Designing a minibinder for 8-oxo-dGTP diphosphatase

The target is 8-oxo-dGTP diphosphatase, an enzyme that breaks down an oxidized nucleotide before it can be built into DNA.

Target sequence: MKTINVVAAIIVSEDRKIFATQRGYGDYKGWWEFPGGKIEEGESKEEALKREILEELACPISVDRFFDSIDYDYPKFHLHMDCFLCSLEGKEPSLVEHMSAKWLSVSELDDVKWLEADLSIIEKLKREH

Its binding site combines a largely charged helical stretch (R51, E52, L54, E55 and E56), the strand residue M99, and loop residues G24, Y25, G26, K29, A58 and S94 through H98. Among the charges, Y25, L54 and V96 offer surfaces for nonpolar packing.

Starting binder: QRIDIERVLRDARGLSAEEKYEVYRRLKRARAAGRISDDDFFRFMERNKREVRRAIRERFEAQ

Folding the sequences together gives this model.
């Protein structure tokens, strides 16, 4: 079974809100996730994450530190996702292909329907406030 | 005036990445103005996102 390595950004604002995005199309259209994507050949994790966020949100970010990893089995592949805490570098996100987005406080994390793969990250965020 | 999404999708198949980016810009403005539905906008994105995303990255990195 093929493993796909993905990076995801937990973008945290100065007032400690977390940026969540809603998929605009595909099998999980309407479900919420942290933005990110597949690591391409020759990229470091930081390079992949900055590229994905620029492509998806049209803004630069700082990758501040590793937060956690998940492993999740999809029918055709295994997902390995590394999540990093990130900050905006002066420009607000602008949605390119997501249906919607929200800045959520920790108490608001359950206000959206997260992808199942992301739930362990949500639980950890709630524990660490 | 409403956007004929079927014509846009057909015409986009032969476009370069830069041309697809310009279509994306027009559709984004049209969506904001209520001239196409969310569903129609995301039909375009689902088929063309690779080229649109590349064009976005190249524009930011050129600065």
């Amino acid at each position: 079974m093929k493993t796909i390595n993905v990076v995801a950004a937990i973008i945290v604002s100065e007032d400690r809100k977390i940026f969540a995005t809603q998929r605009g199309y595909g099998d999980y259209k309407g479900w919420w996730e942290f933005p990110g994507g597949k690591i391409e050949e020759g990229e470091s994790k930081e390079e992949a994450l900055k590229r994905e966020i620029l492509e998806e949100l049209a803004c630069p970010i700082s990758v501040d530190r590793f937060f956690d990893s998940i492993d999740y089995d999809y029918p055709k592949f295994h997902l390995h996702m590394d999540c990093f805490l990130c900050s905006l570098e002066g420009k607000e996100p602008s949605l390119v292909e997501h249906m919607s987005a929200k800045w959520l406080s920790v108490s608001e994390l359950d206000d959206v329907k997260w992808l199942e793969a992301d739930l362990s990250i949500i639980e950890k965020l709630k524990r660490e406030h | 005036q409403r956007i004929d999404i079927e014509r846009v999708l057909r015409d986009a198949r032969g476009l370069s990445a830069e041309e697809k980016y310009e279509v994306y810009r027009r559709l984004k403005r049209a969506r904001a103005a209520g001239r196409i539905s969310d569903d129609d906008f995301f039909r375009f994105m689902e088929r063309n996102k690779r080229e649109v995303r590349r064009a976005i990255r190249e524009r930011f990195e050129a600065q």

The binder has 63 residues and meets the target with its second and third helices. All structures and binding outcomes here are computer predictions, and none has been measured. Each variant is made from the best design so far, called the incumbent, and compared with it. From here on, residues belong to the binder unless marked as the target's.

Variant 1. How does binding shift, if at all, with F60L? Result: It is predicted to stay about the same, so the starting design remains the incumbent. F60, late in helix 3, rests against target L54. Leucine keeps that contact and adds target A58, while R57 gains packing against target E55. A sizeable aliphatic side chain appears able to stand in for the ring.

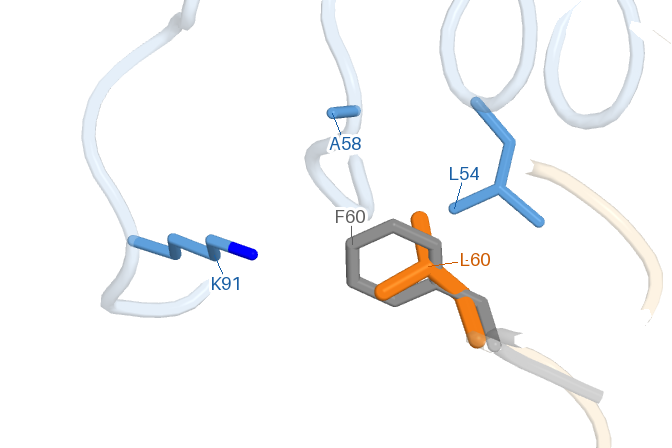
F60L beside target L54, A58 and K91, with the old side chain in gray, the new one in orange and target residues in blue. These views use one predicted model apiece and draw its polar contacts as dashes; the text counts only contacts that most of the models share.

Variant 2. True or false: M45I strengthens binding to the target. Result: True, predicted binding improves, and M45I is carried forward. In helix 3, methionine lies against target V96 and E97, whereas isoleucine lies against target Y25 and E97. R57 also picks up packing with target E55. The stiffer, branched side chain may fit better beside the target's tyrosine ring.

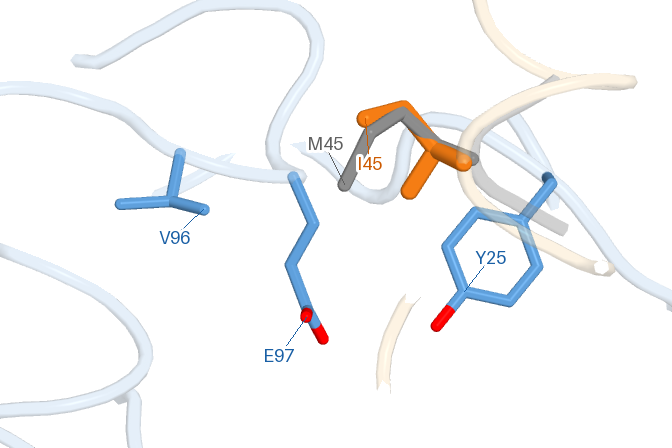
M45I with target Y25, V96 and E97.

Variant 3. Would you keep F60V or drop it? Result: Drop it; modelled binding suffers. In the incumbent, F60 touches target L54 and P60. Valine touches target L54 and A58, and R57 loses its packing against target E55. Valine is nonpolar but shorter than leucine, and may be too small to seat this end of the helix well.

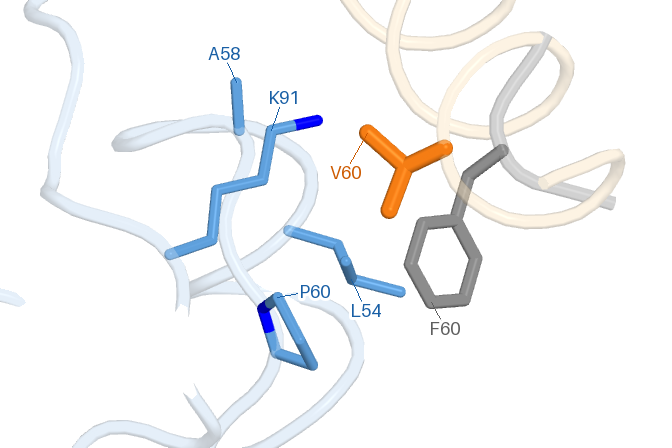
F60V with target L54, A58, P60 and K91.

Variant 4. Can you tell how binding shifts, if at all, with F60G? Result: It shifts sharply downward in the prediction, and the incumbent stays. Where F60 lay against target L54 and P60, there are no trustworthy contacts to compare, because the variant cannot be placed reliably. Glycine removes the side chain and tends to loosen helices, and either effect could contribute.

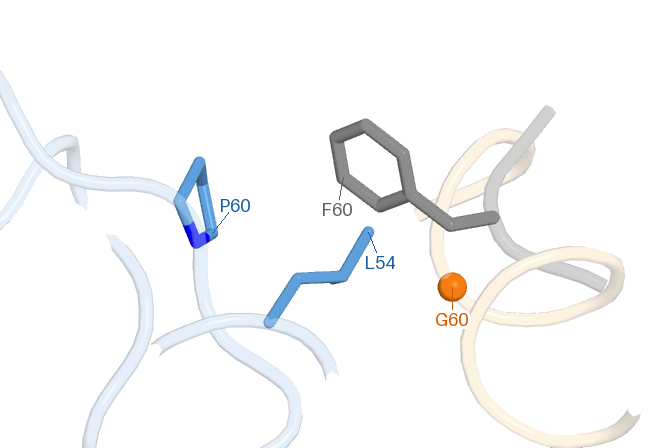
F60G laid onto the earlier design's pose, with target L54 and P60.

Variant 5. True or false: R31V strengthens binding. Result: False; computed binding gets weaker, so R31 stays. This arginine reaches from helix 2 to form a hydrogen bond with the backbone of target M99. Valine is short, has no side-chain donor and makes no lasting contact with the target. The missing bond is a likely cause of the decline.

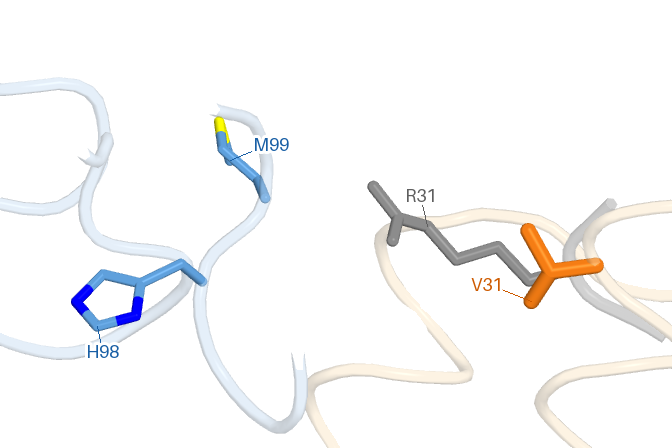
R31V with target H98 and M99.

Variant 6. Would you keep R57F or drop it? Result: Drop it; binding is expected to suffer. R57, in helix 3, lies against target R51 and E55 and forms a salt bridge with that glutamate. Phenylalanine packs against target R51 and L54 but cannot pair with a charge. Its nonpolar contact apparently does not make up for the salt bridge.

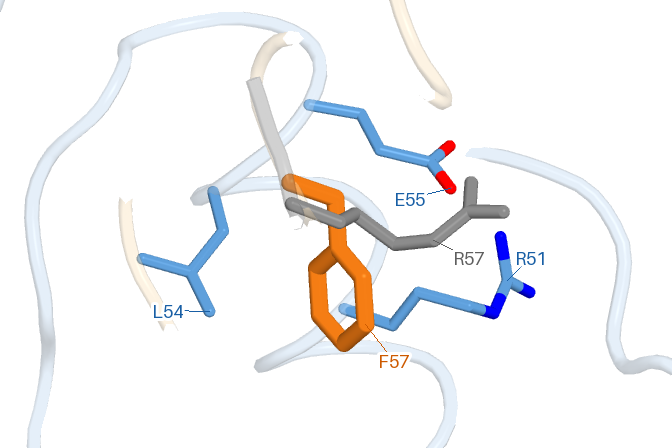
R57F with target R51, L54 and E55.

Variant 7. Which way, if any, does binding shift with Y24H? Result: Predicted binding shifts upward, and Y24H joins M45I in the incumbent. The helix 2 tyrosine leans on target V96 and hydrogen-bonds to the backbone of target L95. Histidine keeps the packing and moves the hydrogen bond to the backbone of target V96. The smaller polar ring may meet this loop at a more comfortable distance.

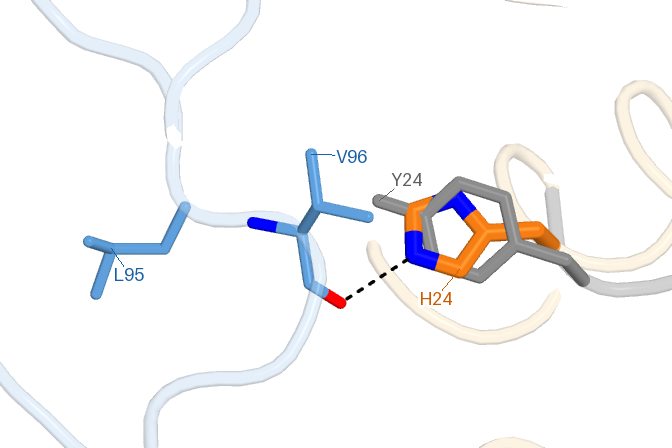
Y24H with target L95 and V96.

Variant 8. True or false: I56V strengthens binding. Result: False; modelled binding gets far weaker, and I56 stays. This helix 3 isoleucine spans target L54 and V96, linking the helical part of the site to a loop. With valine, the binder has no dependable placement. Only one methylene group is gone, which suggests that the full reach of isoleucine matters here.

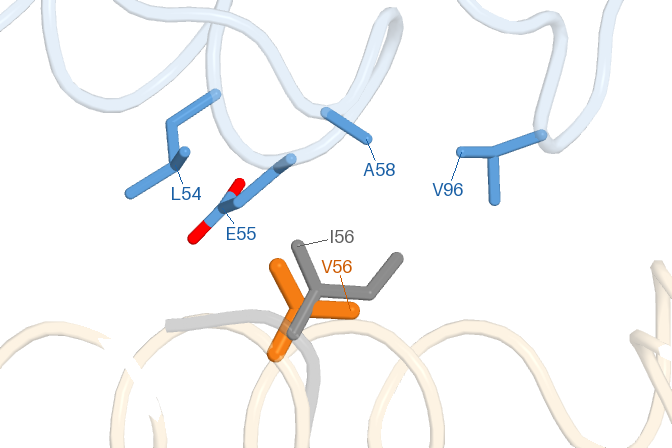
I56V laid onto the earlier design's pose, with target L54, E55, A58 and V96.

Variant 9. Would you keep F60M or drop it? Result: Drop it; predicted binding suffers badly. F60 rests on target L54 in the incumbent, but how the methionine variant sits is uncertain, so contacts cannot explain the loss. Since leucine is tolerated in the starting design, shape or rigidity may matter as well as nonpolar character.

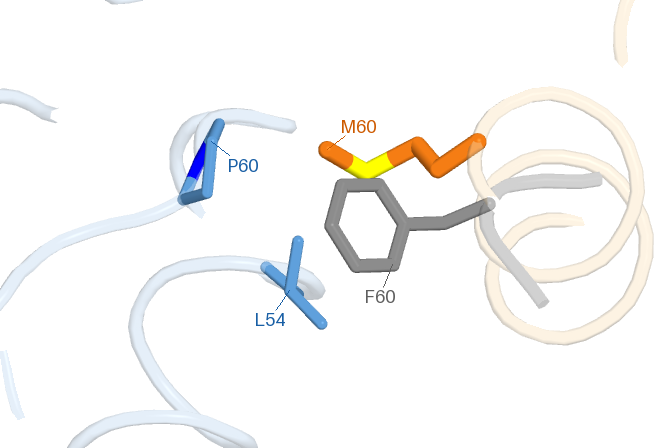
F60M with target L54 and P60.

Variant 10. How does binding shift, if at all, with I56M? Result: Computed binding shifts far downward, and the incumbent stands. Isoleucine contacts target L54 and V96, while methionine gives up both and meets only target A58. With a shorter and a longer side chain both faring poorly, this position seems to need isoleucine's particular shape.

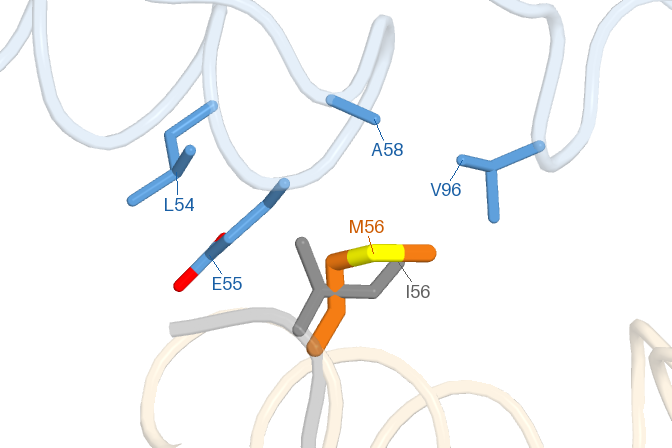
I56M with target L54, E55, A58 and V96.

Variant 11. True or false: K49R strengthens binding. Result: False; binding is predicted to be much weaker, so lysine stays. From helix 3, K49 both lies along target Y25 and hydrogen-bonds to it. The arginine variant finds no convincing arrangement on the target. Positive charge alone is apparently insufficient, and arginine's broad tip may not fit where lysine's small amine does.

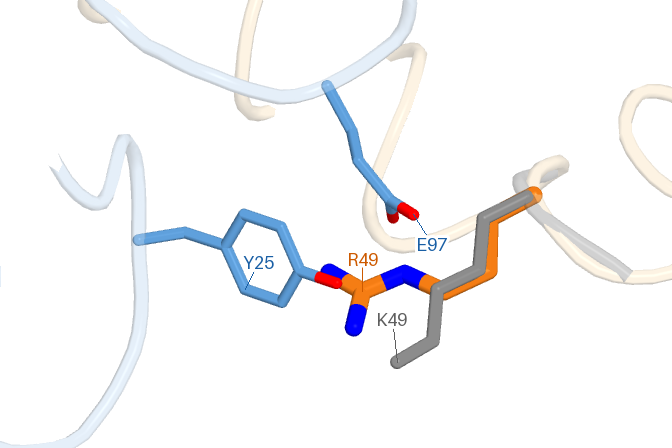
K49R laid onto the earlier design's pose, with target Y25 and E97.

Variant 12. Would you keep I45H or drop it? Result: Drop it; modelled binding suffers greatly. Histidine retains isoleucine's contacts with target Y25 and E97 and even adds a hydrogen bond to the glutamate. However, H24 loses its bond to the backbone of target V96, and K49 no longer packs against target Y25. The polar ring may unsettle its neighbours by more than its new bond is worth.

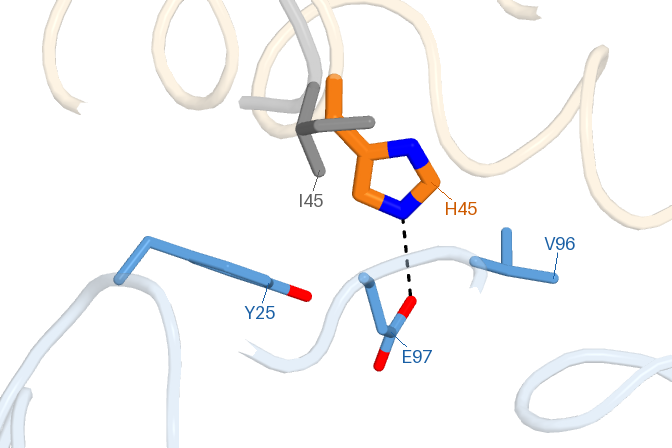
I45H with target Y25, V96 and E97.

Variant 13. Can you tell how binding shifts, if at all, with K49W? Result: It is predicted to shift downward, and K49 is retained. Lysine's hydrogen bond and packing with target Y25 give way to glancing contact with target Y25 and E97. As with arginine, a bulkier group seems a poor substitute for a slender chain ending in an amine.

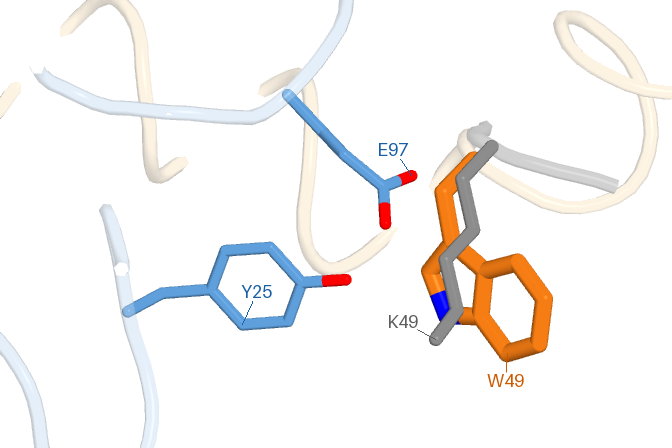
K49W with target Y25 and E97.

Variant 14. True or false: R29A strengthens binding. Result: True, computed binding improves, and R29A is carried forward with M45I and Y24H. Neither arginine nor alanine at this helix 2 position makes sustained contact with the target, so contacts do not explain the gain. Alanine favors helices and might also ease charge crowding in this basic stretch of the binder.

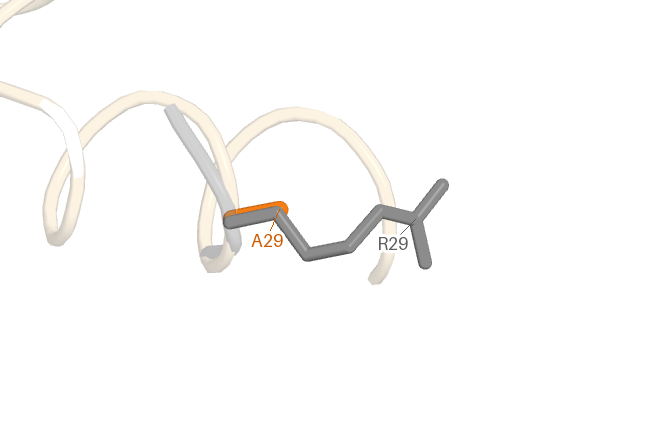
R29A, with no target residue near enough to draw.

Variant 15. Would you keep E18R or drop it? Result: Drop it; expected binding suffers severely. Position 18, in helix 2, has no persistent target contact with either side chain. Yet F42 loses its packing against target Y25, and R57 its packing against target E55. The effect is presumably indirect, perhaps because reversing the charge alters how the binder's helices sit together.

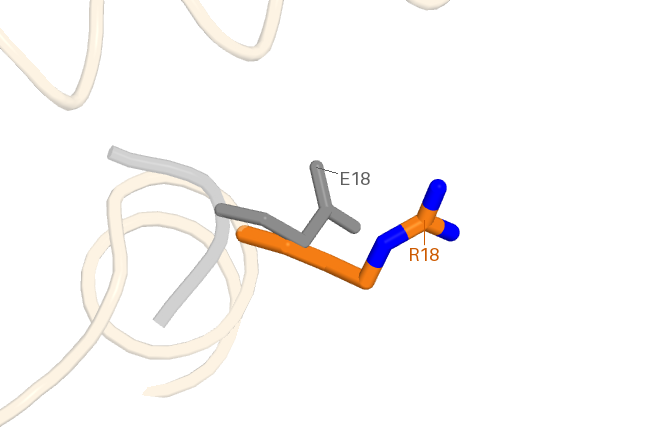
E18R, with no target residue near enough to draw.

Variant 16. Which way, if any, does binding shift with I45M? Result: Predicted binding shifts steeply downward, so I45 stays. Restoring the original methionine trades contacts with target Y25 and E97 for contact with target V96 alone. This agrees with variant 2 and indicates that the preference for isoleucine over methionine holds with H24 and A29 in place.

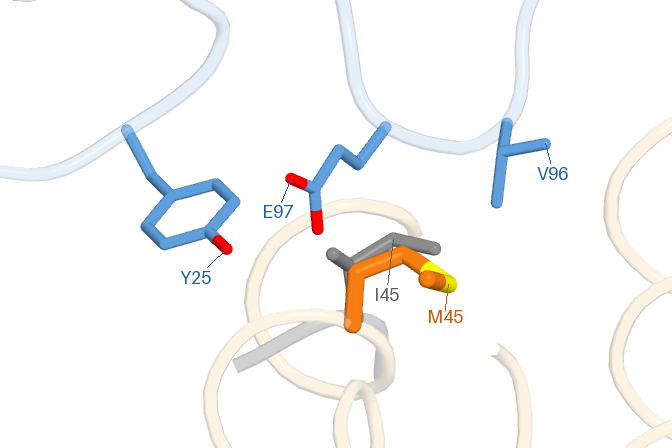
I45M with target Y25, V96 and E97.

Variant 17. True or false: F42R strengthens binding. Result: False; modelled binding gets far weaker, and F42 remains. Its ring projects from helix 3 and nestles among target G24, Y25, E97, H98 and M99, bridging separate stretches of the target chain. With arginine, the binder's position becomes uncertain. A flexible, charged side chain probably cannot reproduce that broad, flat packing surface.

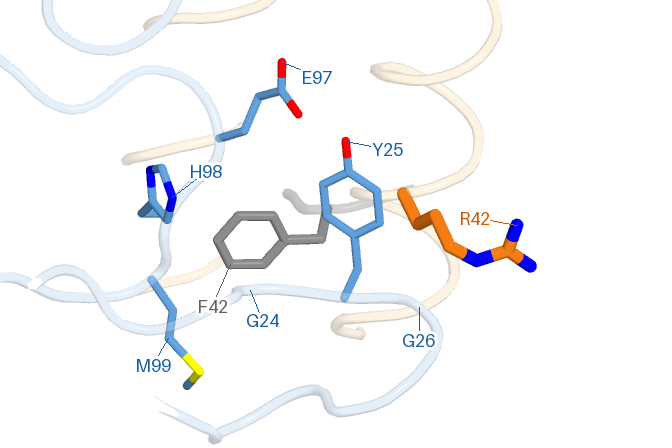
F42R with target G24, Y25, G26, E97, H98 and M99.

Variant 18. Would you keep R57D or drop it? Result: Drop it; computed binding suffers heavily. R57 contacts target R51 and forms a salt bridge with target E55, while the aspartate variant yields no reliable complex. A short acidic side chain would lose that reach and could repel the glutamate. Together with R57F, this points to a need for the salt bridge.

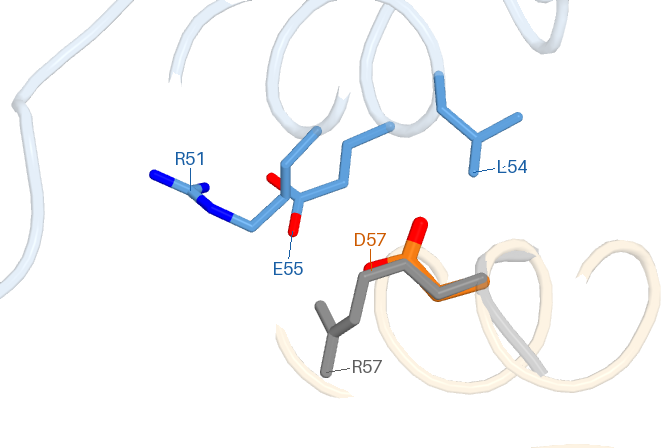
R57D laid onto the earlier design's pose, with target R51, L54 and E55.

Variant 19. How does binding shift, if at all, with I45V? Result: Predicted binding is essentially unchanged, and the incumbent keeps I45. Valine preserves the packing against target Y25 and E97. Elsewhere, R53 comes near the like charge of target R51, with no evident net cost. Both valine and isoleucine are nonpolar and branch next to the backbone, which may be what sets them apart from methionine and histidine here.

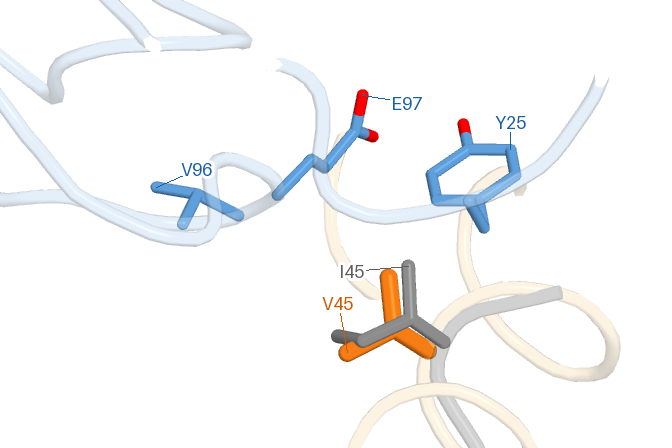
I45V with target Y25, V96 and E97.

The best design overall is variant 14, which carries Y24H, R29A and M45I. It is predicted to bind far better than the starting design, and its interface is modelled with confidence.

Final binder: QRIDIERVLRDARGLSAEEKYEVHRRLKAARAAGRISDDDFFRFIERNKREVRRAIRERFEAQ

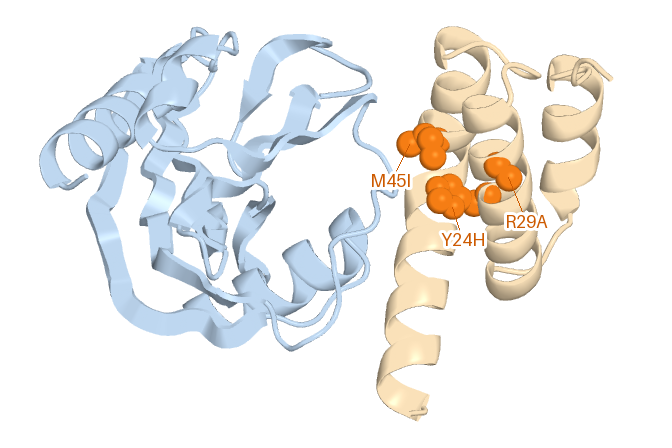
The whole final complex, with the target in pale blue, the binder in pale orange and the side chains that differ from the start as orange spheres.

The predictions favor a binder whose third helix lays closely fitted nonpolar side chains across the site. Position 42 suits an aromatic ring between target G24 and Y25 on one side and target E97 through M99 on the other. Position 45 suits isoleucine or valine against target Y25 and E97. Position 56 is stricter, favoring isoleucine against target L54, A58 and V96. Position 60 suits phenylalanine on target L54, with leucine comparable in the starting design.

Around this packing, the predictions favor polar groups with the reach to meet their partners: histidine at 24 for the backbone of target V96, arginine at 31 for the backbone of target M99, lysine at 49 for target Y25, and arginine at 57 for target E55. The final model also has K28 hydrogen-bonded to target S94 and the backbone of target L95, D39 paired with target K29, E46 against target Y25, and R53 paired with target E55 and E97, although no variant tests these positions.

The changes to avoid, according to the predictions, are those that remove the polar contacts at 31, 49 or 57, put arginine at 42 or histidine at 45, place methionine at 45, 56 or 60, or shrink 60 to valine or glycine. Even conservative changes such as I56V and K49R can be very costly. Positions outside the interface matter too, with alanine favored over arginine at 29 and glutamate over arginine at 18.